# Designing a minibinder against an MPN domain-containing protein

The binder covered a largely hydrophobic helix face with arginines at one end, plus two neighbouring loops carrying aromatic and acidic side chains. This surface belongs to an MPN domain-containing protein from unclassified Acidobacteriota. Every structure and binding outcome here was computed rather than measured.

Target: MQNTTPECLVNLTLEARILQEVIEHAKAAYPNEGCGLVSGTRFIPMPNIAQRASEFEMDPAELIKALRELRTEGEELVAIYHSHPHGPLRPSKTDIERAYYPEAAHLIVSLAELEHPRVAAFRIANGETLEIELRAIV

Starting binder, 68 residues: MADFKIESKKESLYLSKDETDDEIEKKLVEFDSKNGSMGPYTLYRIEDGKEYDVSESLPKMIDIIFDR

A model of the two together, with the target as the first chain:
């Protein structure tokens, strides 16, 4: 029996322009996985250096630099994005095992149907996944 | 003397408050290069030889380390 989750843990709210940038990045990276960071004010695309086909790994130098920039500017990391060029609209087991952003949402873009990208948001913590509501605002 | 430890499933990285921001960044980049696929990490603060778990969130670790 679990307690109800606070409202801020069951949704991710993004400006529509940021979500559009994320989707366009995923399409541009196809057939490779795209990835990046999302703050409350912007999308920060990251190079994917993963050596295995079903994984993403953000370039460590760019990742650490971006996190330091967010800190310096007082911005909060609200989501980590990656795409599944052919995979389902949910985190893989590897995504769950390697999550180290427990306070951030995980935003997944599926391009299984390239002309109709699908997007979903999740919380990943303690080896568990919770799909959350993604809200786009203007 | 070390002031922080970052621990992956495979190994640990020790950092000192006296290192420059550039030195610390290089170490973090190298550590993540070797261990990112093995996440998550745990950050400990070290005081008088005792380790205190202070974060498992990478953005939070960056805040803590660079606010040293």
């Amino acid at each position: 029996m679990q307690n109800t989750t606070p409202e801020c843990l069951v949704n991710l709210t993004l400006e529509a322009r940021i979500l559009q940038e994320v989707i366009e990045h995923a399409k541009a990276a196809y057939p490779n996985e795209g990835c990046g960071l999302v703050s409350g004010t912007r999308f920060i695309p990251m190079p994917n250096i993963a050596q295995r086909a079903s994984e993403f790994e953000m370039d460590p130098a760019e990742l650490i630099k971006a996190l330091r920039e967010l800190r310096t500017e007082g911005e909060e990391l609200v989501a980590i994005y990656h795409s599944h060029p052919h995979g389902p609209l949910r985190p893989s087991k590897t995504d769950i095992e390697r999550a180290y952003y427990p306070e951030a949402a995980h935003l997944i873009v599926s391009l299984a149907e390239l002309e109709h990208p699908r997007v979903a948001a999740f919380r990943i913590a303690n080896g568990e996944t919770l799909e959350i509501e993604l809200r786009a605002i203007v | 003397m070390a002031d922080f430890k970052i621990e992956s499933k495979k190994e640990s990285l020790y950092l000192s408050k006296d290192e420059t921001d550039d030195e610390i960044e290089k170490k973090l980049v190298e550590f993540d290069s070797k261990n990112g696929s093995m996440g998550p990490y745990t950050l400990y603060r070290i005081e008088d030889g005792k380790e205190y778990d202070v974060s498992e969130s990478l953005p939070k670790m960056i805040d803590i380390i660079f606010d040293r």

On the binder's first helix, Asp21 and Glu25 formed salt bridges with target Arg68, while Val29 lay against target Pro60, Ala61 and Ile64. The second helix ran from Leu58, beside target Tyr100 and Tyr101, to Asp67, paired with target Arg71. Each mutant was built from and compared with the best design so far, the incumbent.

## 1. Pro40 to Ser

The binder with Pro40 changed to Ser was a weaker predicted hit than the starting design. Both residues at this loop position rested on target Tyr100, but binder Ile62 lost contact with target Ile64. A small polar side chain may suit the aromatic ring less well. Pro40 stayed.

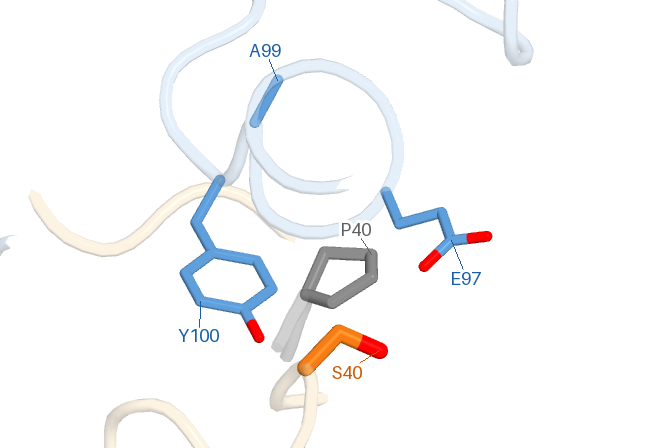
Pro40 to Ser near target Glu97, Ala99 and Tyr100, with the old side chain gray, the new one orange and target residues blue. Dashes in these pictures mark polar contacts in a single prediction; some don't hold up in repeat predictions, and the text doesn't count them.

## 2. Asp32 to Ala

With Asp32 changed to Ala, the binder was predicted to bind better. This first-helix position still touched target Pro60. Binder Ser37 gained hydrogen bonds to target Glu57 and Met58, and binder Met38 reached target Tyr101, although binder Ser57 left target Pro102. Removing a charge beside a nonpolar patch may have let the loop settle. This became the incumbent.

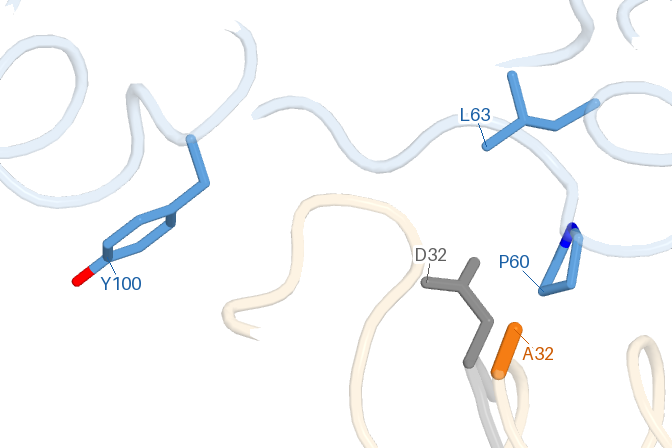
Asp32 to Ala, with target Pro60, Leu63 and Tyr100.

## 3. Met38 to Phe, Pro40 to Asn, Asp67 to Glu

Carrying Met38 to Phe, Pro40 to Asn and Asp67 to Glu, the binder formed a weaker modelled interaction than the incumbent. Phe38 reached beyond target Tyr101 to Phe56, Glu57, Met58 and Tyr100, and Asn40 stayed on target Tyr100. Glu67, however, lost the salt bridge to target Arg71. That loss may have outweighed the added packing, though no change was isolated. All were dropped.

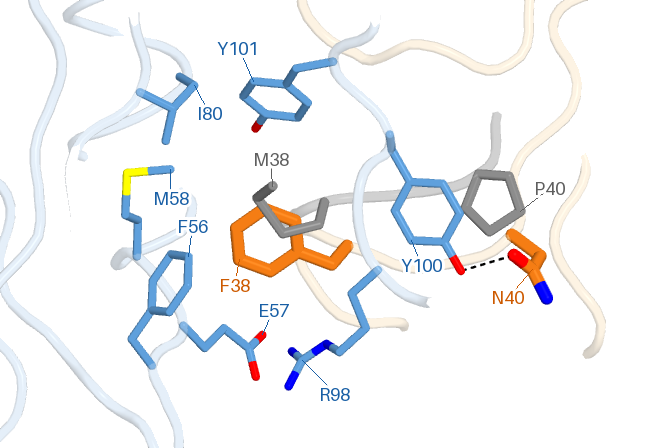
Met38 to Phe and Pro40 to Asn, with target Phe56, Glu57, Met58, Tyr100 and Tyr101.

## 4. Asp21 to Thr, Phe66 to Tyr

Changing Asp21 to Thr and Phe66 to Tyr was expected to weaken binding greatly. Thr21 still touched target Arg68 but could not form a salt bridge. Tyr66 lay against target Arg68 and Arg71, as Phe had. The missing charge is a plausible cause, though the added hydroxyl cannot be excluded. Neither change was kept.

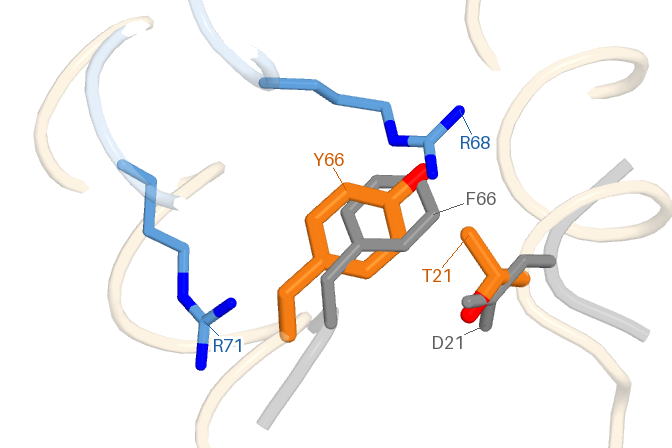
Phe66 to Tyr and Asp21 to Thr, with target Arg68 and Arg71.

## 5. Lys60 to Asn, Asp63 to Tyr

For this binder, Lys60 to Asn with Asp63 to Tyr was roughly neutral for predicted binding. In the second helix, Asn60 gave up lysine's salt bridge to target Glu103, while Tyr63 took over the contact with target Arg71. Either that bridge mattered little or the tyrosine compensated. The incumbent stayed.

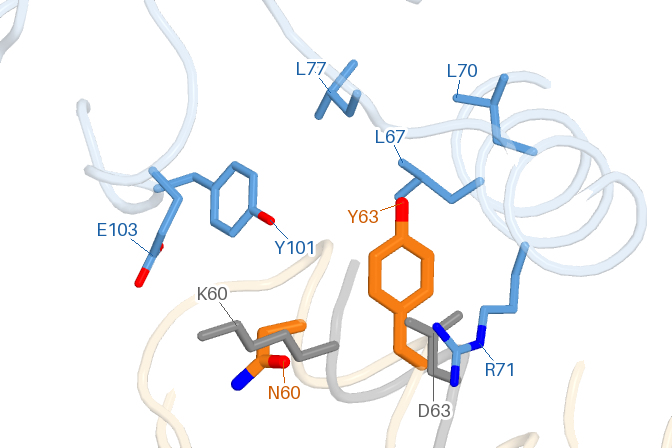
Asp63 to Tyr and Lys60 to Asn, with target residues including Arg71 and Glu103.

## 6. Ser37 to Gln, Asp67 to Glu

The mutant with Ser37 to Gln and Asp67 to Glu was a far weaker predicted hit and was discarded. Gln37 lost serine's hydrogen bonds to target Glu57 and Met58, and Glu67 only grazed target Arg71 instead of pairing with it. Both side chains were longer, which suggests they overshot their partners.

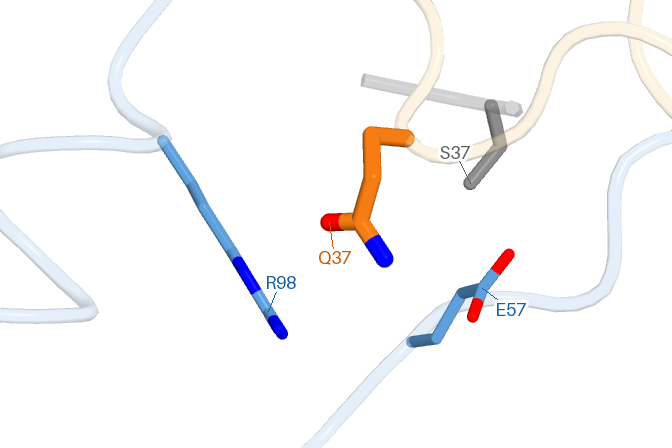
Ser37 to Gln near target Glu57 and Arg98, with the old binder laid onto the new pose.

## 7. Val29 to Trp, Met38 to Ile, Ile62 to Leu

With Val29 to Trp, Met38 to Ile and Ile62 to Leu in place, predicted binding was far worse. Trp29 lost target Pro60 and Leu62 lost target Arg68, while Ile38 added target Tyr100 to its Tyr101 contact. Elsewhere, salt bridges formed with target Arg68 and Arg71, and the one with Glu103 broke. All the replacements were hydrophobic, so shape was probably the problem. None was kept.

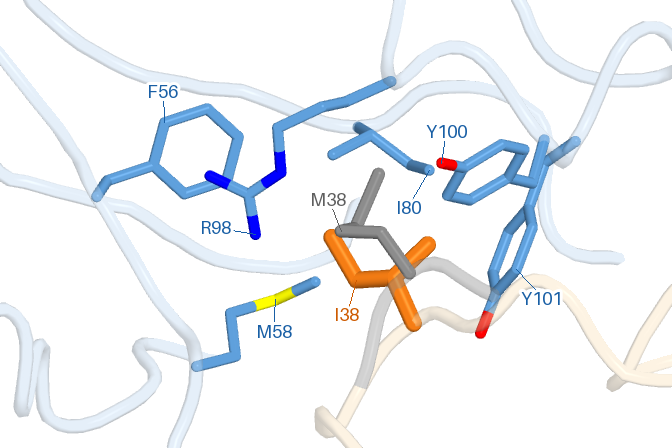
Met38 to Ile, with target Phe56, Met58, Arg98, Tyr100 and Tyr101.

## 8. Asp22 to Glu

Asp22 to Glu was expected to leave binding about as it was. In the first helix, Asp22 had only brushed target Arg68, and Glu22 found no steady partner, so there was apparently little to lose. Asp22 remained.

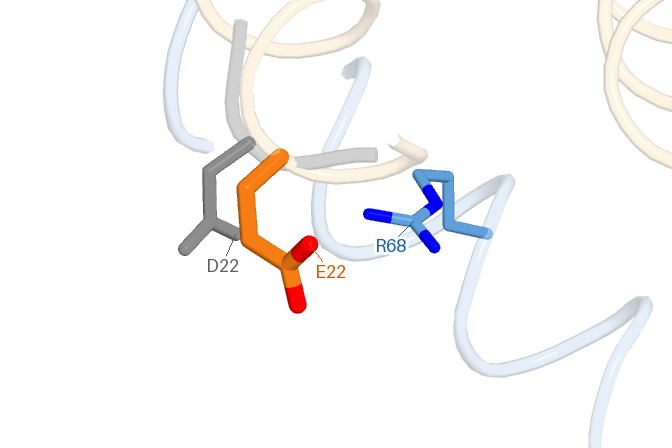
Asp22 to Glu, with target Arg68.

## 9. Ser37 to Thr, Gly39 to Ser

Together, Ser37 to Thr and Gly39 to Ser helped predicted binding. Thr37 kept serine's hydrogen bonds, added others to target Glu57 and Tyr101, and nestled against target Met58, Pro60 and Leu63. Binder Met38 gained target Phe56 and Arg98, while binder Ala32 left target Pro60.

Threonine offers a methyl group for packing without giving up the hydroxyl, which plausibly suited this site. Ser39, like glycine, only skimmed target Tyr100, but may have shaped the loop. Both changes were carried forward.

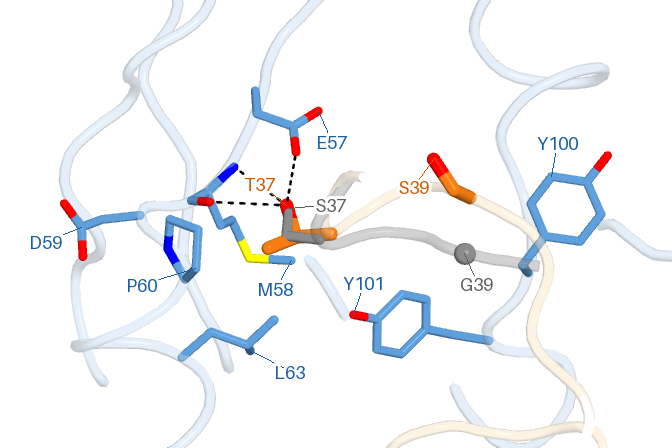
Ser37 to Thr and Gly39 to Ser, with target Glu57, Met58, Pro60, Leu63, Tyr100 and Tyr101.

## 10. Ile6 to Val, Lys60 to Ser, Asp63 to Asn

The binder with Ile6 to Val, Lys60 to Ser and Asp63 to Asn was a stronger predicted hit and became the incumbent. Position 6, in a strand, had no steady target contact either way, and position 60 remained marginal to target Glu103. Asn63 sat more firmly against target Arg71. Binder Pro59 gained target Glu103, while binder Leu58 lost target Leu67. These small shifts do not clearly explain the gain.

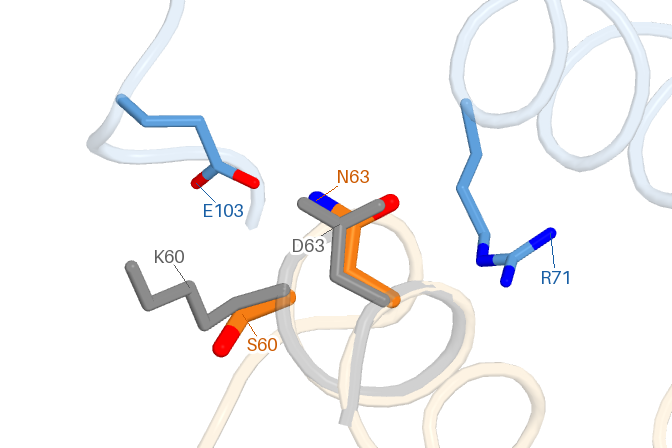
Asp63 to Asn and Lys60 to Ser, with target Arg71 and Glu103.

## 11. Asp22 to Trp, Leu28 to Ala, Ser57 to Glu

Carrying Asp22 to Trp, Leu28 to Ala and Ser57 to Glu, the binder formed a far weaker modelled interaction. Asp22 had by now formed a salt bridge with target Arg68, which Trp lost. Position 28 hardly met target Ile64 in either form. Glu57 replaced serine's hydrogen bond to target Glu103 with a nearby negative charge. Poorer electrostatics probably contributed, and the incumbent stayed.

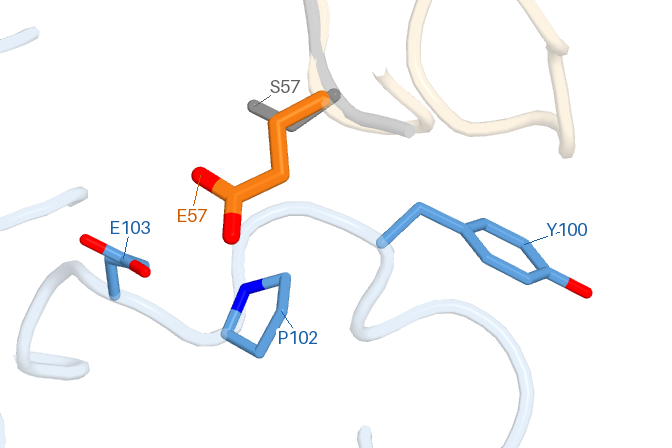
Ser57 to Glu, with target Tyr100, Pro102 and Glu103.

## 12. Thr37 to Met, Pro40 to Trp, Ile62 to Val

Combining Thr37 to Met, Pro40 to Trp and Ile62 to Val was expected to weaken binding sharply. Met37 touched target Glu57 and Arg98 but made none of threonine's hydrogen bonds, and binder Met38 lost target Tyr101. Trp40 and Val62 kept their predecessors' partners, making position 37 the likeliest, though unproven, cause. The mutant was dropped.

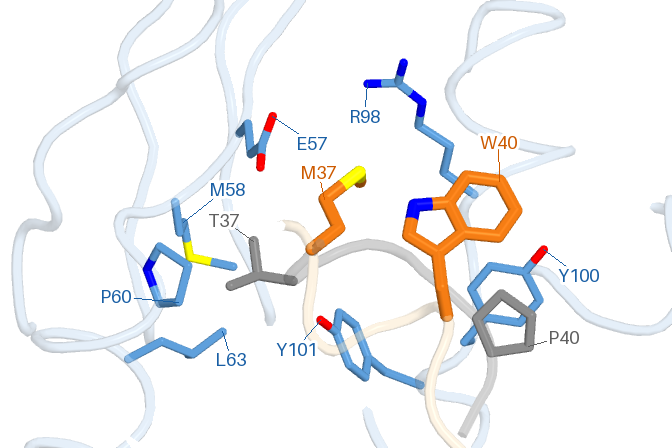
Thr37 to Met and Pro40 to Trp, with target Glu57, Met58, Arg98, Tyr100 and Tyr101.

## 13. Leu58 to Val

On its own, Leu58 to Val greatly hindered predicted binding. Val58 still met target Tyr101 and made a backbone hydrogen bond with target Tyr100, but binder Glu25 and Asn63 lost their packing against target Arg68 and Arg71, respectively. The shorter, beta-branched side chain may have shifted how the helices sat. Leu58 was retained.

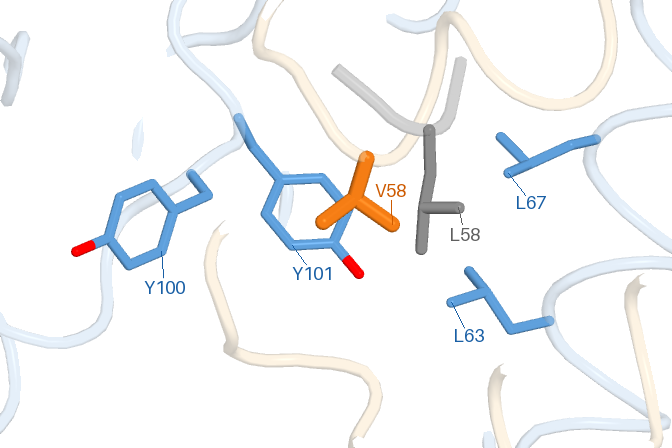
Leu58 to Val, with target Leu63, Leu67, Tyr100 and Tyr101.

## 14. Thr37 to Phe

Thr37 to Phe gave a far weaker predicted hit than the incumbent. The ring contacted target Glu57, Met58 and Leu63, but threonine's hydrogen bonds vanished, and binder Met38 again lost target Tyr101. This single change suggested that hydrophobic bulk could not replace the polar network. Thr37 stayed.

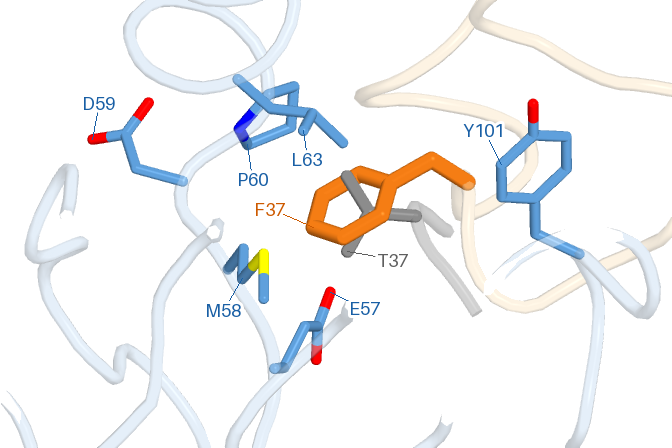
Thr37 to Phe, with target Glu57, Met58, Pro60, Leu63 and Tyr101.

## 15. Pro40 to Ala

With Pro40 changed to Ala, the binder was predicted to bind about the same. Alanine rested on target Tyr100 as proline had. Set beside the serine result on an earlier background, this hinted that a small nonpolar contact mattered more than proline's rigidity. The incumbent was unchanged.

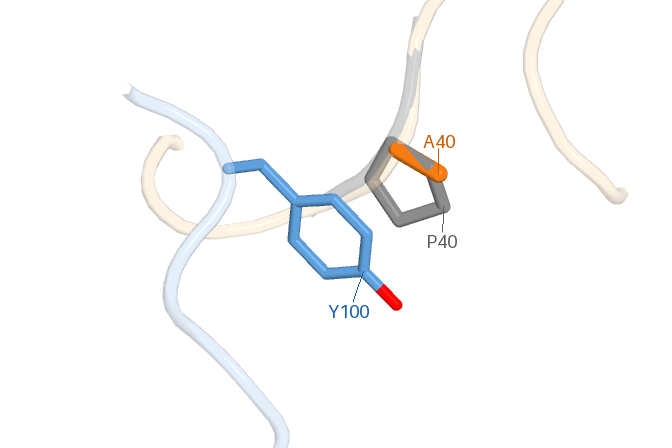
Pro40 to Ala, with target Tyr100.

## 16. Val29 to Glu, Leu58 to Phe

Carrying Val29 to Glu and Leu58 to Phe, the binder formed a far weaker computed interaction. Glu29 kept target Ala61 but lost Ile64. Phe58 reached beyond target Tyr101 to Leu63, Ile64 and Leu67, while binder Glu25 lost its packing against target Arg68. A charge on a hydrophobic patch or an oversized ring could each be responsible. Neither change was kept.

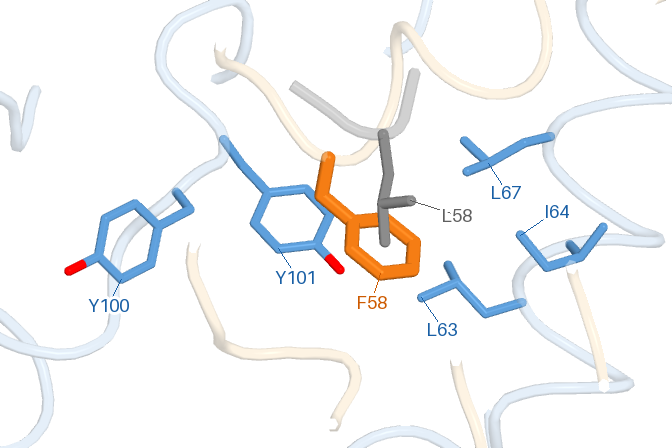
Leu58 to Phe, with target Leu63, Ile64, Leu67, Tyr100 and Tyr101.

## What this target wants

Mutant 10 was the best design overall, with a confidently modelled interface and far better predicted binding than the start. It carried Ile6 to Val, Asp32 to Ala, Ser37 to Thr, Gly39 to Ser, Lys60 to Ser and Asp63 to Asn.

Final binder: MADFKVESKKESLYLSKDETDDEIEKKLVEFASKNGTMSPYTLYRIEDGKEYDVSESLPSMINIIFDR

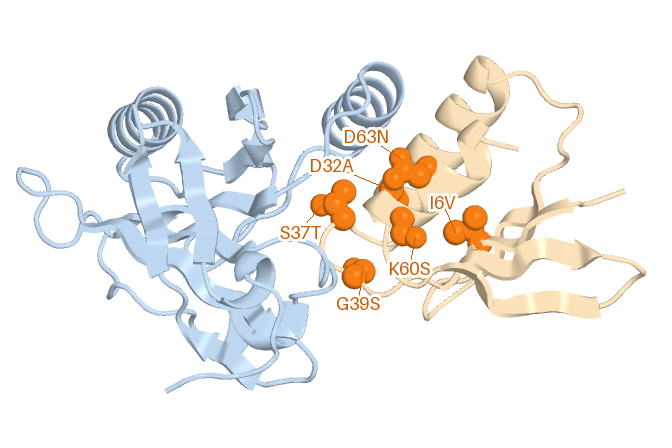
The final complex, with the target pale blue, the binder pale orange and side chains that differ from the start as orange spheres.

The predictions favored a small hydroxyl-bearing residue at binder position 37, ideally Thr, hydrogen bonding to target Glu57, Met58 and Tyr101. Nearby, they preferred Ala over Asp at 32 and accepted Pro or Ala at 40. Binder Val29, Met38, Leu58, Pro59 and Ile62 supplied medium-sized hydrophobic side chains, with the most direct evidence for Leu58. Around binder Phe66, acidic residues met the target's arginines: Asp21, Asp22 and Glu25 paired with Arg68, and Asp67 with Arg71.

The predictions argued against large side chains at binder position 37, Ser at 40 and Val at 58. Less certainly, because those changes came in combinations, they disfavored removing acids facing target Arg68, lengthening binder Asp67, and placing a negative charge beside target Glu103 or Ile64. Bigger rings sometimes touched more of the target without improving predicted binding.